Nanobody mutations against a Photobacterium SPOR domain-containing protein

The target is a SPOR domain-containing protein from Photobacterium, possibly one domain of it.

Target sequence: MVESREPQKASYEFAAAPETGFTVQVLGLSQNNGFAPYVAKLPGQQPVWINQKTYREKPWYTLLYGHFKTVEEAQAAIQQLPGDIQSFGPFVRSLAKIHQSPEPKLTKVN

Starting nanobody: QVQLVESGGGLVQAGGSLRLSCAASGRTSDDYVVAWFRQAPGKEREFVAAVNSEGFTNYADSVKGRFTISRDNAKNTVFLQMNSLKPEDTAVYYCAARHDDPNSIEWEYYPYWGQGTQVTVSS

Predicted starting complex, target first:
């Protein structure tokens, strides 16, 4: 009996993170240890990343929800988020711009 | 460093329109979020609308469909087009800016503010 065909898909997708399309930037935190309760509230059909960047010479972390082909799809996805998530003021962001940052460090969460 | 100057406020009848401008000093080549806030007498400052460095927007529920925020990066200017104005829109309107990390948990984290422009909507 051979049952070894299940790959660890999520860990491999970080290296192939999309460079085109749009995502939703949900919120930012100064530390990478507070996102779990917000991730739990996101709809489960979309990829979720944390992007580490530098803000005022310190690390800053932003939660990214989804991969959408168009701005319209990304905007519509914001409308489907829970109300308390919407109250953080989510924005659409282009993935091309995120990848053009000098040192993007995206980690897939789901 | 960024300095912000609002203009375009005034007195208008209910149902009317105004367009506010927020001019930034120097170039805003950095990725800034620019937002409008407003404060009526005796009330806390409240969020109205914001636009990020890529031109994507966010609006308070009370202004959706009536107000439009836009930016002209060549002129370092952000606009707030206010249509279908109501007496409850009467307030001092402030332009504010922060670097490109929207964080509604820390929504008061805007280090740069203008001096405000008065909008008065008469019934």
């Amino acid at each position: 009996m051979v049952e070894s065909r299940e790959p660890q898909k999520a860990s491999y997708e970080f290296a192939a993170a999309p460079e085109t399309g749009f995502t939703v930037q949900v919120l930012g935190l100064s530390q990478n240890n507070g996102f779990a309760p917000y991730v739990a509230k996101l709809p489960g059909q979309q990829p979720v990343w944390i992007n580490q960047k530098t803000y005022r010479e310190k690390p800053w972390y932003t939660l990214l929800y989804g991969h959408f082909k168009t701005v319209e799809e990304a905007q519509a996805a914001i409308q489907q988020l829970p109300g308390d998530i919407q109250s953080f003021g989510p924005f659409v962001r282009s993935l091309a711009k995120i990848h053009q940052s000098p040192e993007p460090k995206l980690t897939k969460v789901n | 460093q960024v300095q912000l100057v609002e203009s375009g406020g005034g007195l208008v009848q209910a149902g009317g329109s105004l367009r506010l401008s927020c001019a930034a000093s120097g170039r805003t080549s950095d990725d800034y979020v620019v937002a409008w806030f407003r404060q009526a007498p005796g009330k806390e400052r409240e969020f109205v609308a914001a636009v990020n460095s890529e031109g994507f927007t966010n609006y308070a529920d009370s202004v959706k469909g009536r107000f439009t925020i836009s930016r002209d990066n060549a002129k370092n200017t952000v606009f707030l087009q206010m249509n279908s104005l109501k007496p409850e829109d009467t307030a001092v309107y402030y332009c504010a800016a922060r670097h490109d990390d929207p964080n509604s948990i820390e929504w008061e984290y805007y280090p740069y503010w203008g001096q405000g422009t008065q909008v008065t909507v008469s019934s």

Every structure and outcome here is computed, so each verdict rests on a predicted interface and none on an experiment.

The first mutant is S53Q/Y109E. The binder's S53, in CDR2, grazes target K97, while its Y109, in CDR3, has no lasting contact. The mutant comes out far behind the starting design in the prediction. It has no reliable pose, so contacts cannot show which mutation is responsible.

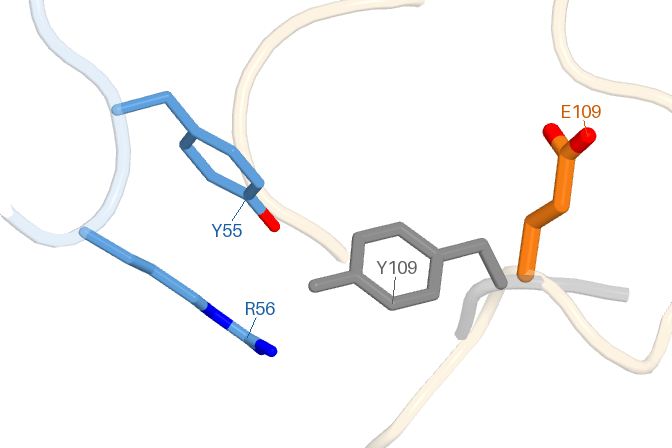
Y109E near target Y55 and R56, with the old side chain gray, the new one orange and target residues blue. In every panel, a dashed line is a polar contact in that particular model; the text counts only contacts that most of the models share.

P102V/I105R changes two CDR3 residues that only brush target G28 and F88, respectively. The pair comes out ahead in the prediction and becomes the parent. V102 rests against target Y55 and W60, R105 lies along target S87, F88 and G89, and the salt bridge to target R93 passes from binder D100 to D101. Fuller packing probably helps, though neither mutation can be credited alone.

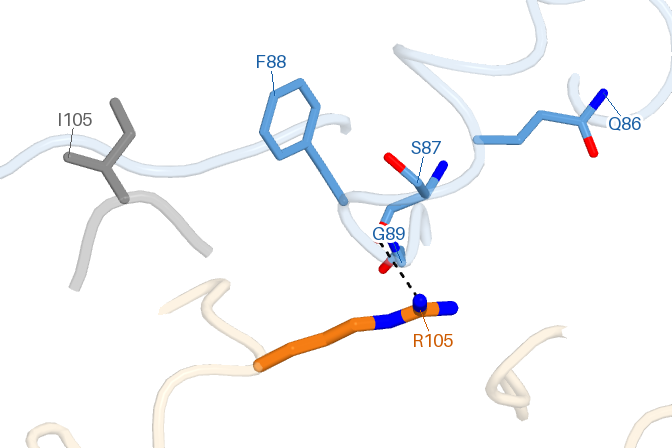
I105R beside target Q86, S87, F88 and G89.

E54S alters a CDR2 glutamate that forms a salt bridge with target R93, hydrogen-bonds to S94 and packs against S94 and K97. The prediction puts it far behind the parent, without a dependable pose. Serine presumably lacks the reach and charge that this basic patch favors.

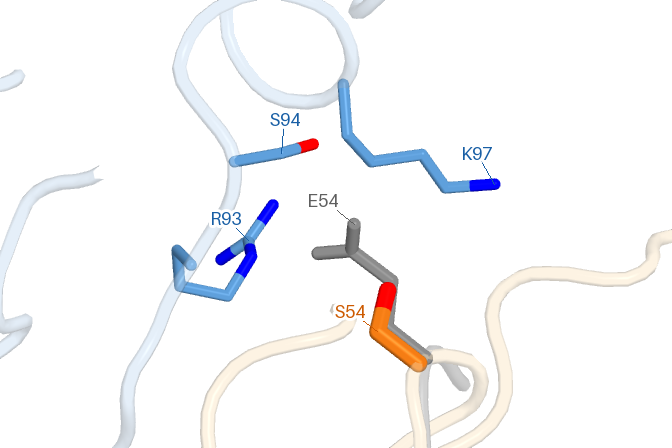
E54S beside target R93, S94 and K97.

S104N replaces a CDR3 serine with no consistent target contact in the parent. It comes out ahead and is carried forward. N104 hydrogen-bonds to the backbone of target G28, which the longer amide probably reaches more easily. That gain seems to outweigh a lost hydrogen bond between binder N103 and target Q25.

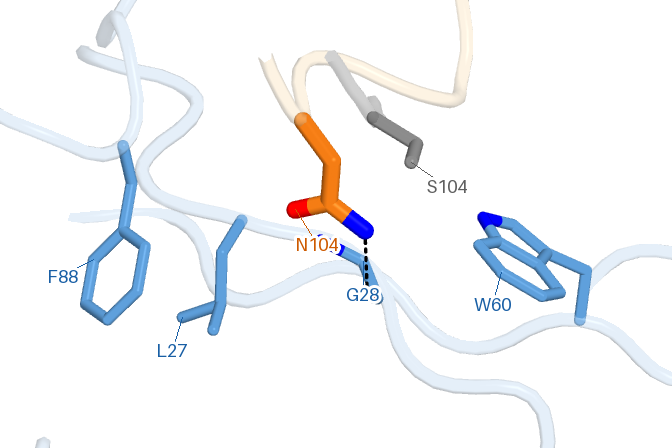
S104N among target L27, G28, W60 and F88.

E54R/D101S changes the glutamate facing target R93, S94 and K97, along with a CDR3 aspartate that bridges to target K53 and R93. This mutant falls far behind in the prediction and cannot be placed reliably. Removing two acids and adding an arginine probably suits these basic residues poorly, but the effects are not separated.

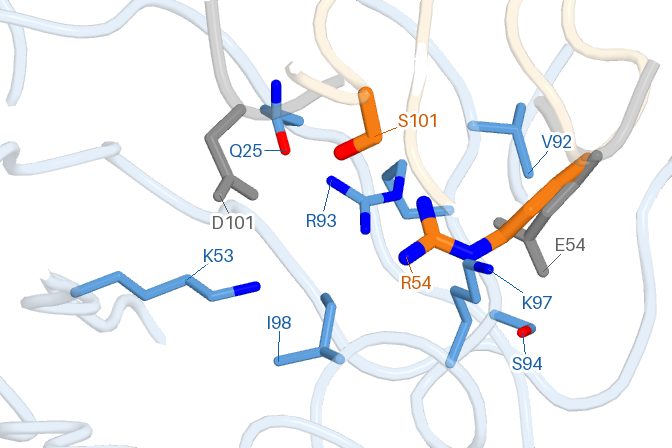
E54R and D101S with target Q25, K53, R93, S94 and K97.

In N58I/Y112F, the CDR2 asparagine hydrogen-bonds to the backbone of target G89 and packs against G89 and F91, while the CDR3 tyrosine skims target R56. The mutant comes out behind. I58 keeps the packing but cannot make the hydrogen bond, and F112 remains peripheral. The salt bridge to target K53 also shifts from binder D101 to D100. The missing hydrogen bond is a plausible cause, though Y112F may contribute.

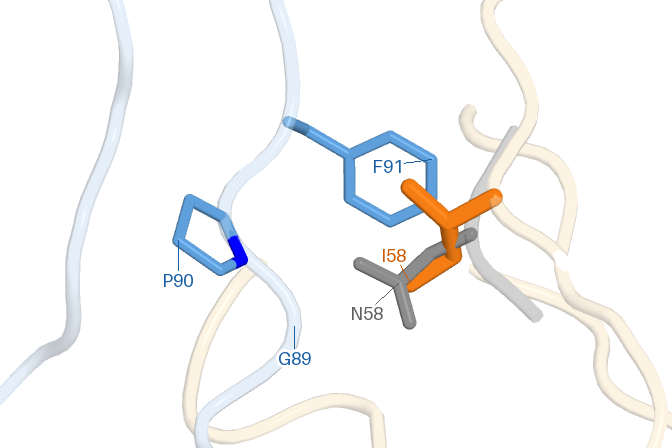
N58I against target G89, P90 and F91.

R105F swaps the CDR3 arginine lying against target F88 and G89 for an aromatic ring. In the prediction it lands behind the parent. F105 contacts target S87 and G89, and binder K64 gains a hydrogen bond to target Q79. However, binder N58 and N104 lose their bonds to the target backbone, suggesting that the ring unsettles its neighbors.

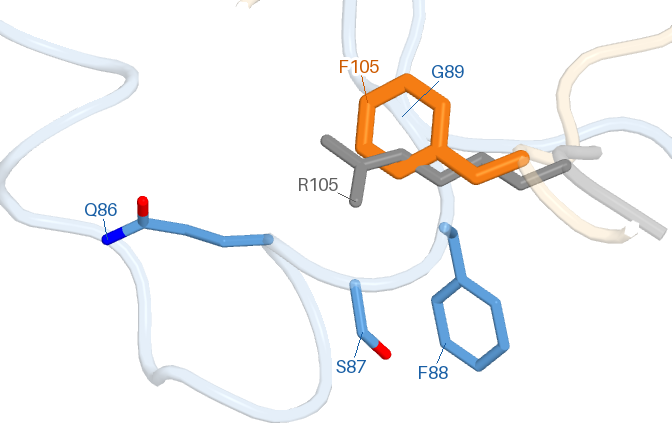
R105F beside target Q86, S87, F88 and G89.

N58I/D101R alters the asparagine bonded to target G89 and the aspartate paired with target K53 and R93. It comes out far behind. R101 packs against target Y55 and W60, but both salt bridges are gone, and I58 again offers only packing. Since the earlier mutant containing N58I suffers less, the charge reversal probably accounts for the extra cost.

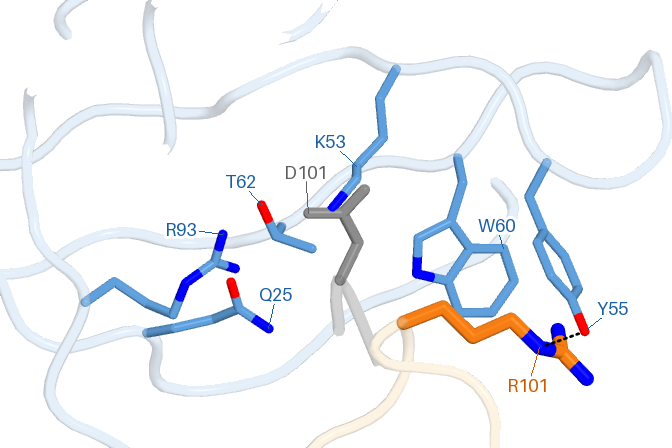
D101R among target K53, Y55, W60, T62 and R93.

A50E changes a small CDR2 residue that sits against target F91. The prediction leaves it far behind the parent. E50 makes only glancing contact with target G89 and F91, and binder N58 loses its hold on both. A larger, charged side chain probably fits badly beside this aromatic ring.

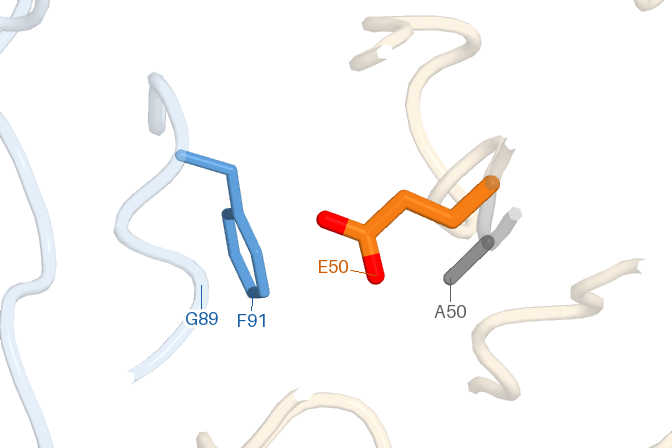
A50E next to target G89 and F91.

E54Q puts an amide in place of the acid that meets target R93, S94 and K97. It comes out far behind. Q54 packs against all three and keeps the bond to the S94 backbone, but the R93 salt bridge disappears, as does the one between binder D31 and target K97. With side-chain size nearly unchanged, charge appears to matter here.

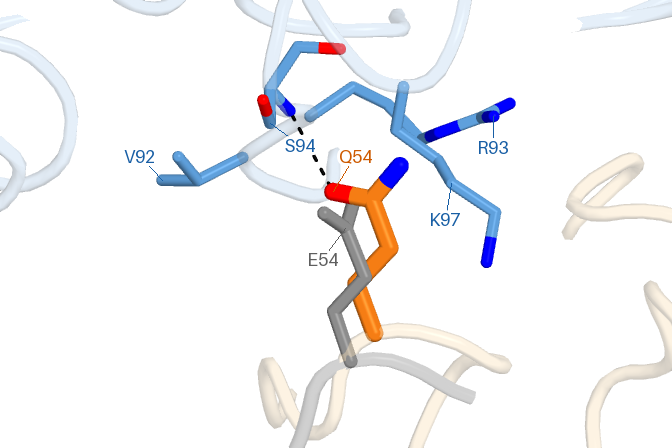
E54Q beside target V92, R93, S94 and K97.

D30Q replaces a CDR1 aspartate in faint contact with target K97. The mutant comes out about level in the prediction, and the parent is retained. Q30 hydrogen-bonds to that lysine through its own backbone, which probably asks little of the side chain.

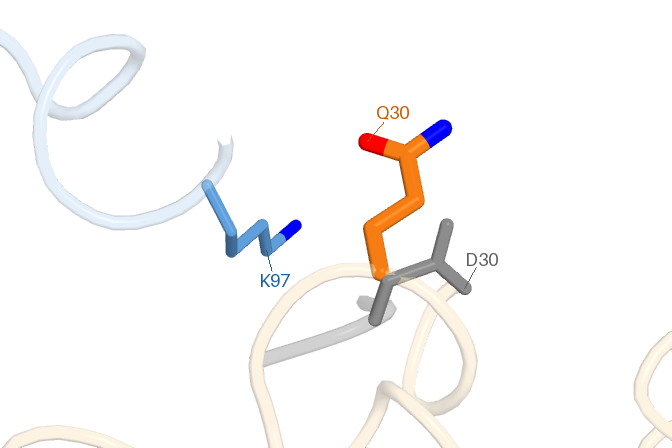
D30Q near target K97.

N52L/H99S changes a CDR2 asparagine that touches target F91 and hydrogen-bonds to the V92 backbone, plus a CDR3 histidine resting on target Y55. Together they come out far behind, with no trustworthy pose. Leucine cannot form that bond and serine offers less packing surface, so either could be responsible.

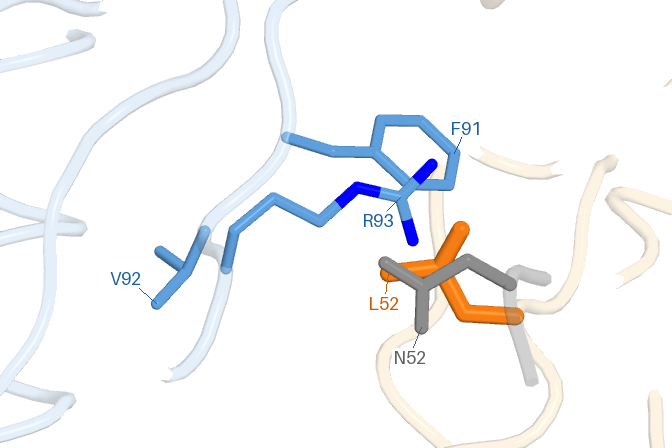
N52L beside target F91, V92 and R93.

D31E lengthens the CDR1 acid that forms a salt bridge with target K97. The prediction has it roughly even with the parent, and it is not kept. E31 holds no stable target contact, suggesting that this salt bridge contributes little.

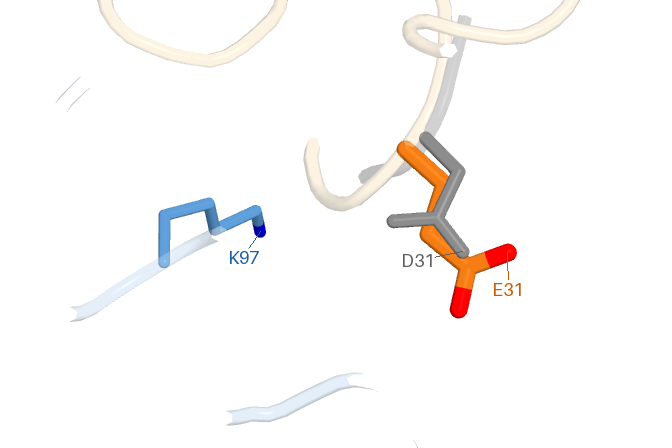
D31E near target K97.

E54D shortens the CDR2 acid facing target R93, S94 and K97. This mutant ends up far behind in the prediction. D54 bridges to both basic residues and still bonds to the S94 backbone, but loses the other contacts with that serine. Binder D101 also loses its backbone bond to target W60. Charge alone seems insufficient, and glutamate's length probably matters too.

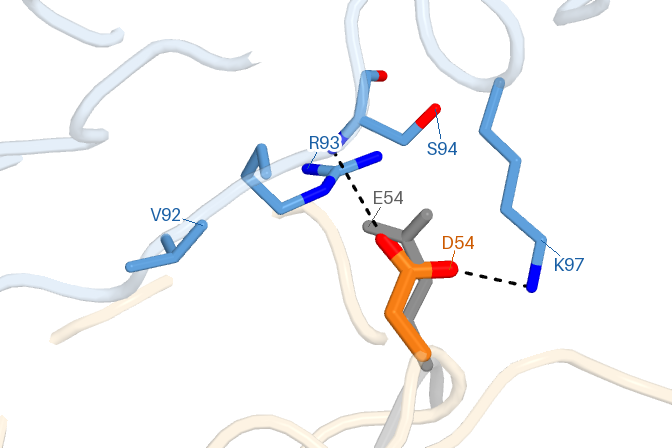
E54D beside target V92, R93, S94 and K97.

N103Q extends a CDR3 amide that hydrogen-bonds to the backbone of target Q25, V26 and G89 and packs against Q25 and F91. It comes out ahead and becomes the parent. Q103 lies along target Q25, V26 and L27, bonding to Q25 and the backbone of F88 and G89. Binder D101 and V102 gain backbone hydrogen bonds to target T62 and W60, respectively. The extra methylene seems to seat the loop better, even though binder E54 loses its salt bridge to target R93.

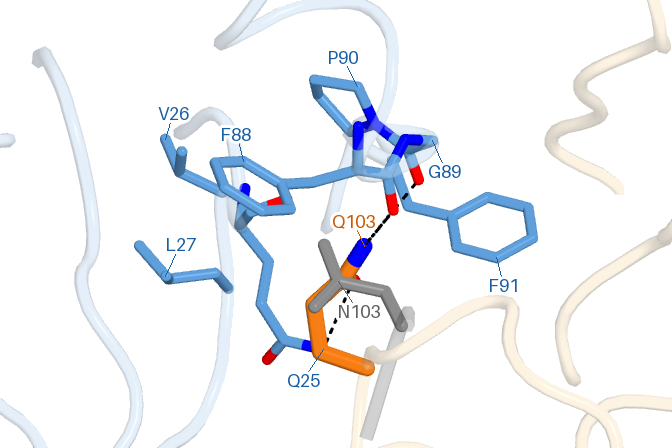
N103Q among target Q25, V26, L27, F88, G89 and F91.

R98Y changes a CDR3 arginine that just reaches target F91. The prediction places it behind the parent. Y98 only grazes target Y55, and binder N104 stops packing against target G28. These small changes do not clearly explain the result.

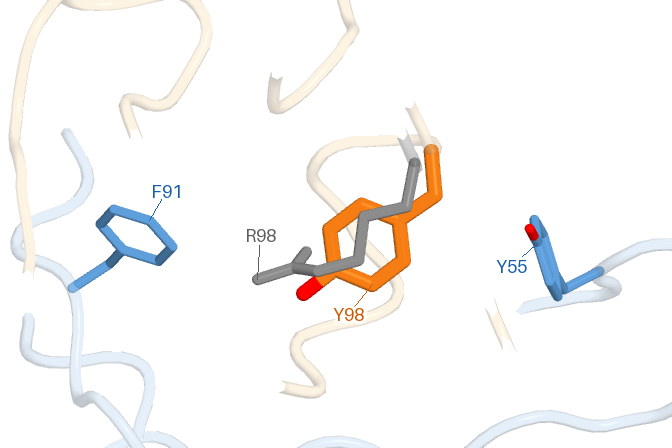
R98Y with target Y55 and F91.

D31G/N58Y replaces the aspartate paired with target K97 and the asparagine contacting target G89 and F91. The pair comes out behind. G31 has no lasting contact, while Y58 covers target G89, P90 and F91 and bonds to the backbone of Q86 instead of G89. Binder V102 also stops packing against target W60. Because D31E loses the same salt bridge harmlessly, the bulky tyrosine is the likelier cause, although glycine could loosen CDR1.

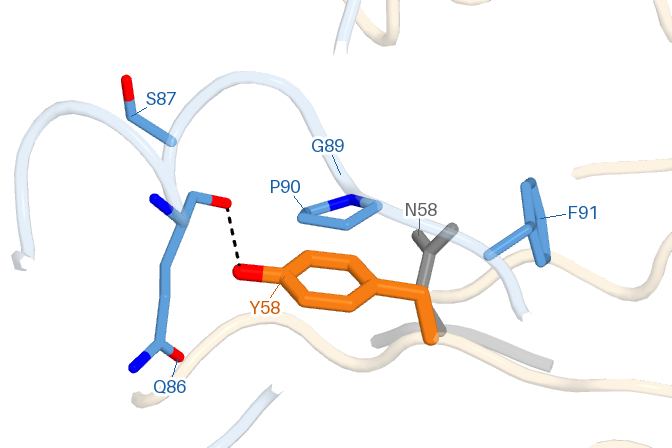
N58Y beside target Q86, S87, G89, P90 and F91.

N104D puts a charge on the CDR3 residue that packs against target G28 and hydrogen-bonds to its backbone. It comes out behind in the prediction. D104 merely brushes target F88, and binder D101 and V102 lose backbone bonds to target T62 and W60, despite gains elsewhere. The G28 contact probably needs the amide as a donor, with serine too short and aspartate unable to donate.

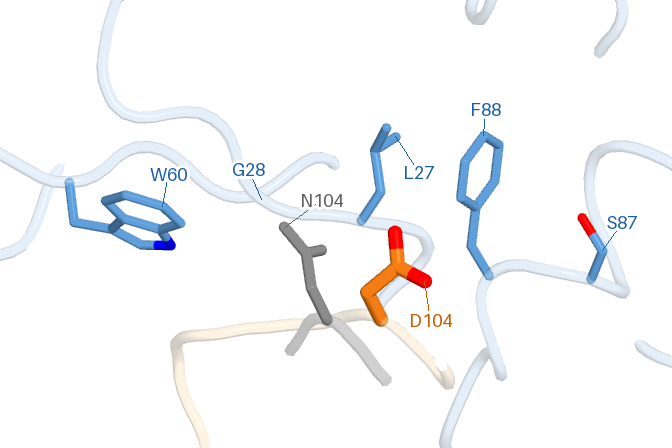
N104D among target L27, G28, W60, S87 and F88.

The best design overall is P102V/N103Q/S104N/I105R, with all its mutations in CDR3. It comes out far ahead of the starting nanobody, and its interface is predicted with confidence.

Final nanobody: QVQLVESGGGLVQAGGSLRLSCAASGRTSDDYVVAWFRQAPGKEREFVAAVNSEGFTNYADSVKGRFTISRDNAKNTVFLQMNSLKPEDTAVYYCAARHDDVQNREWEYYPYWGQGTQVTVSS

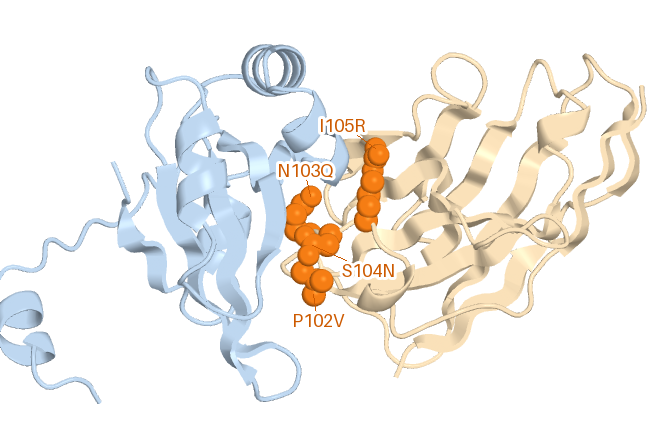
The whole final complex, with the target pale blue, the binder pale orange and the mutated side chains as orange spheres.

The predictions favor a binder whose CDR2 surrounds target F91 and bonds to the nearby backbone, with a small residue at 50 and asparagines at 52 and 58, though those two are changed only in double mutants. Binder V33 also contacts target F91, and binder F56 covers target F22, V71, V92 and R93, but neither is varied. Binder position 54 favors glutamate specifically, apparently for both charge and length, even though its salt bridge is absent from the final model.

In CDR3, the predictions favor an acid at 101 facing target K53 and R93, glutamine at 103 and asparagine at 104 to reach the target backbone, and the combination of V102 against target Y55 and W60 with R105 against target F88 and G89. Binder positions 30 and 31 look more tolerant. The predictions disfavor replacing E54, a large acid at 50, an acid at 104, an aromatic ring at 98 or 105, and probably a positive charge at 101.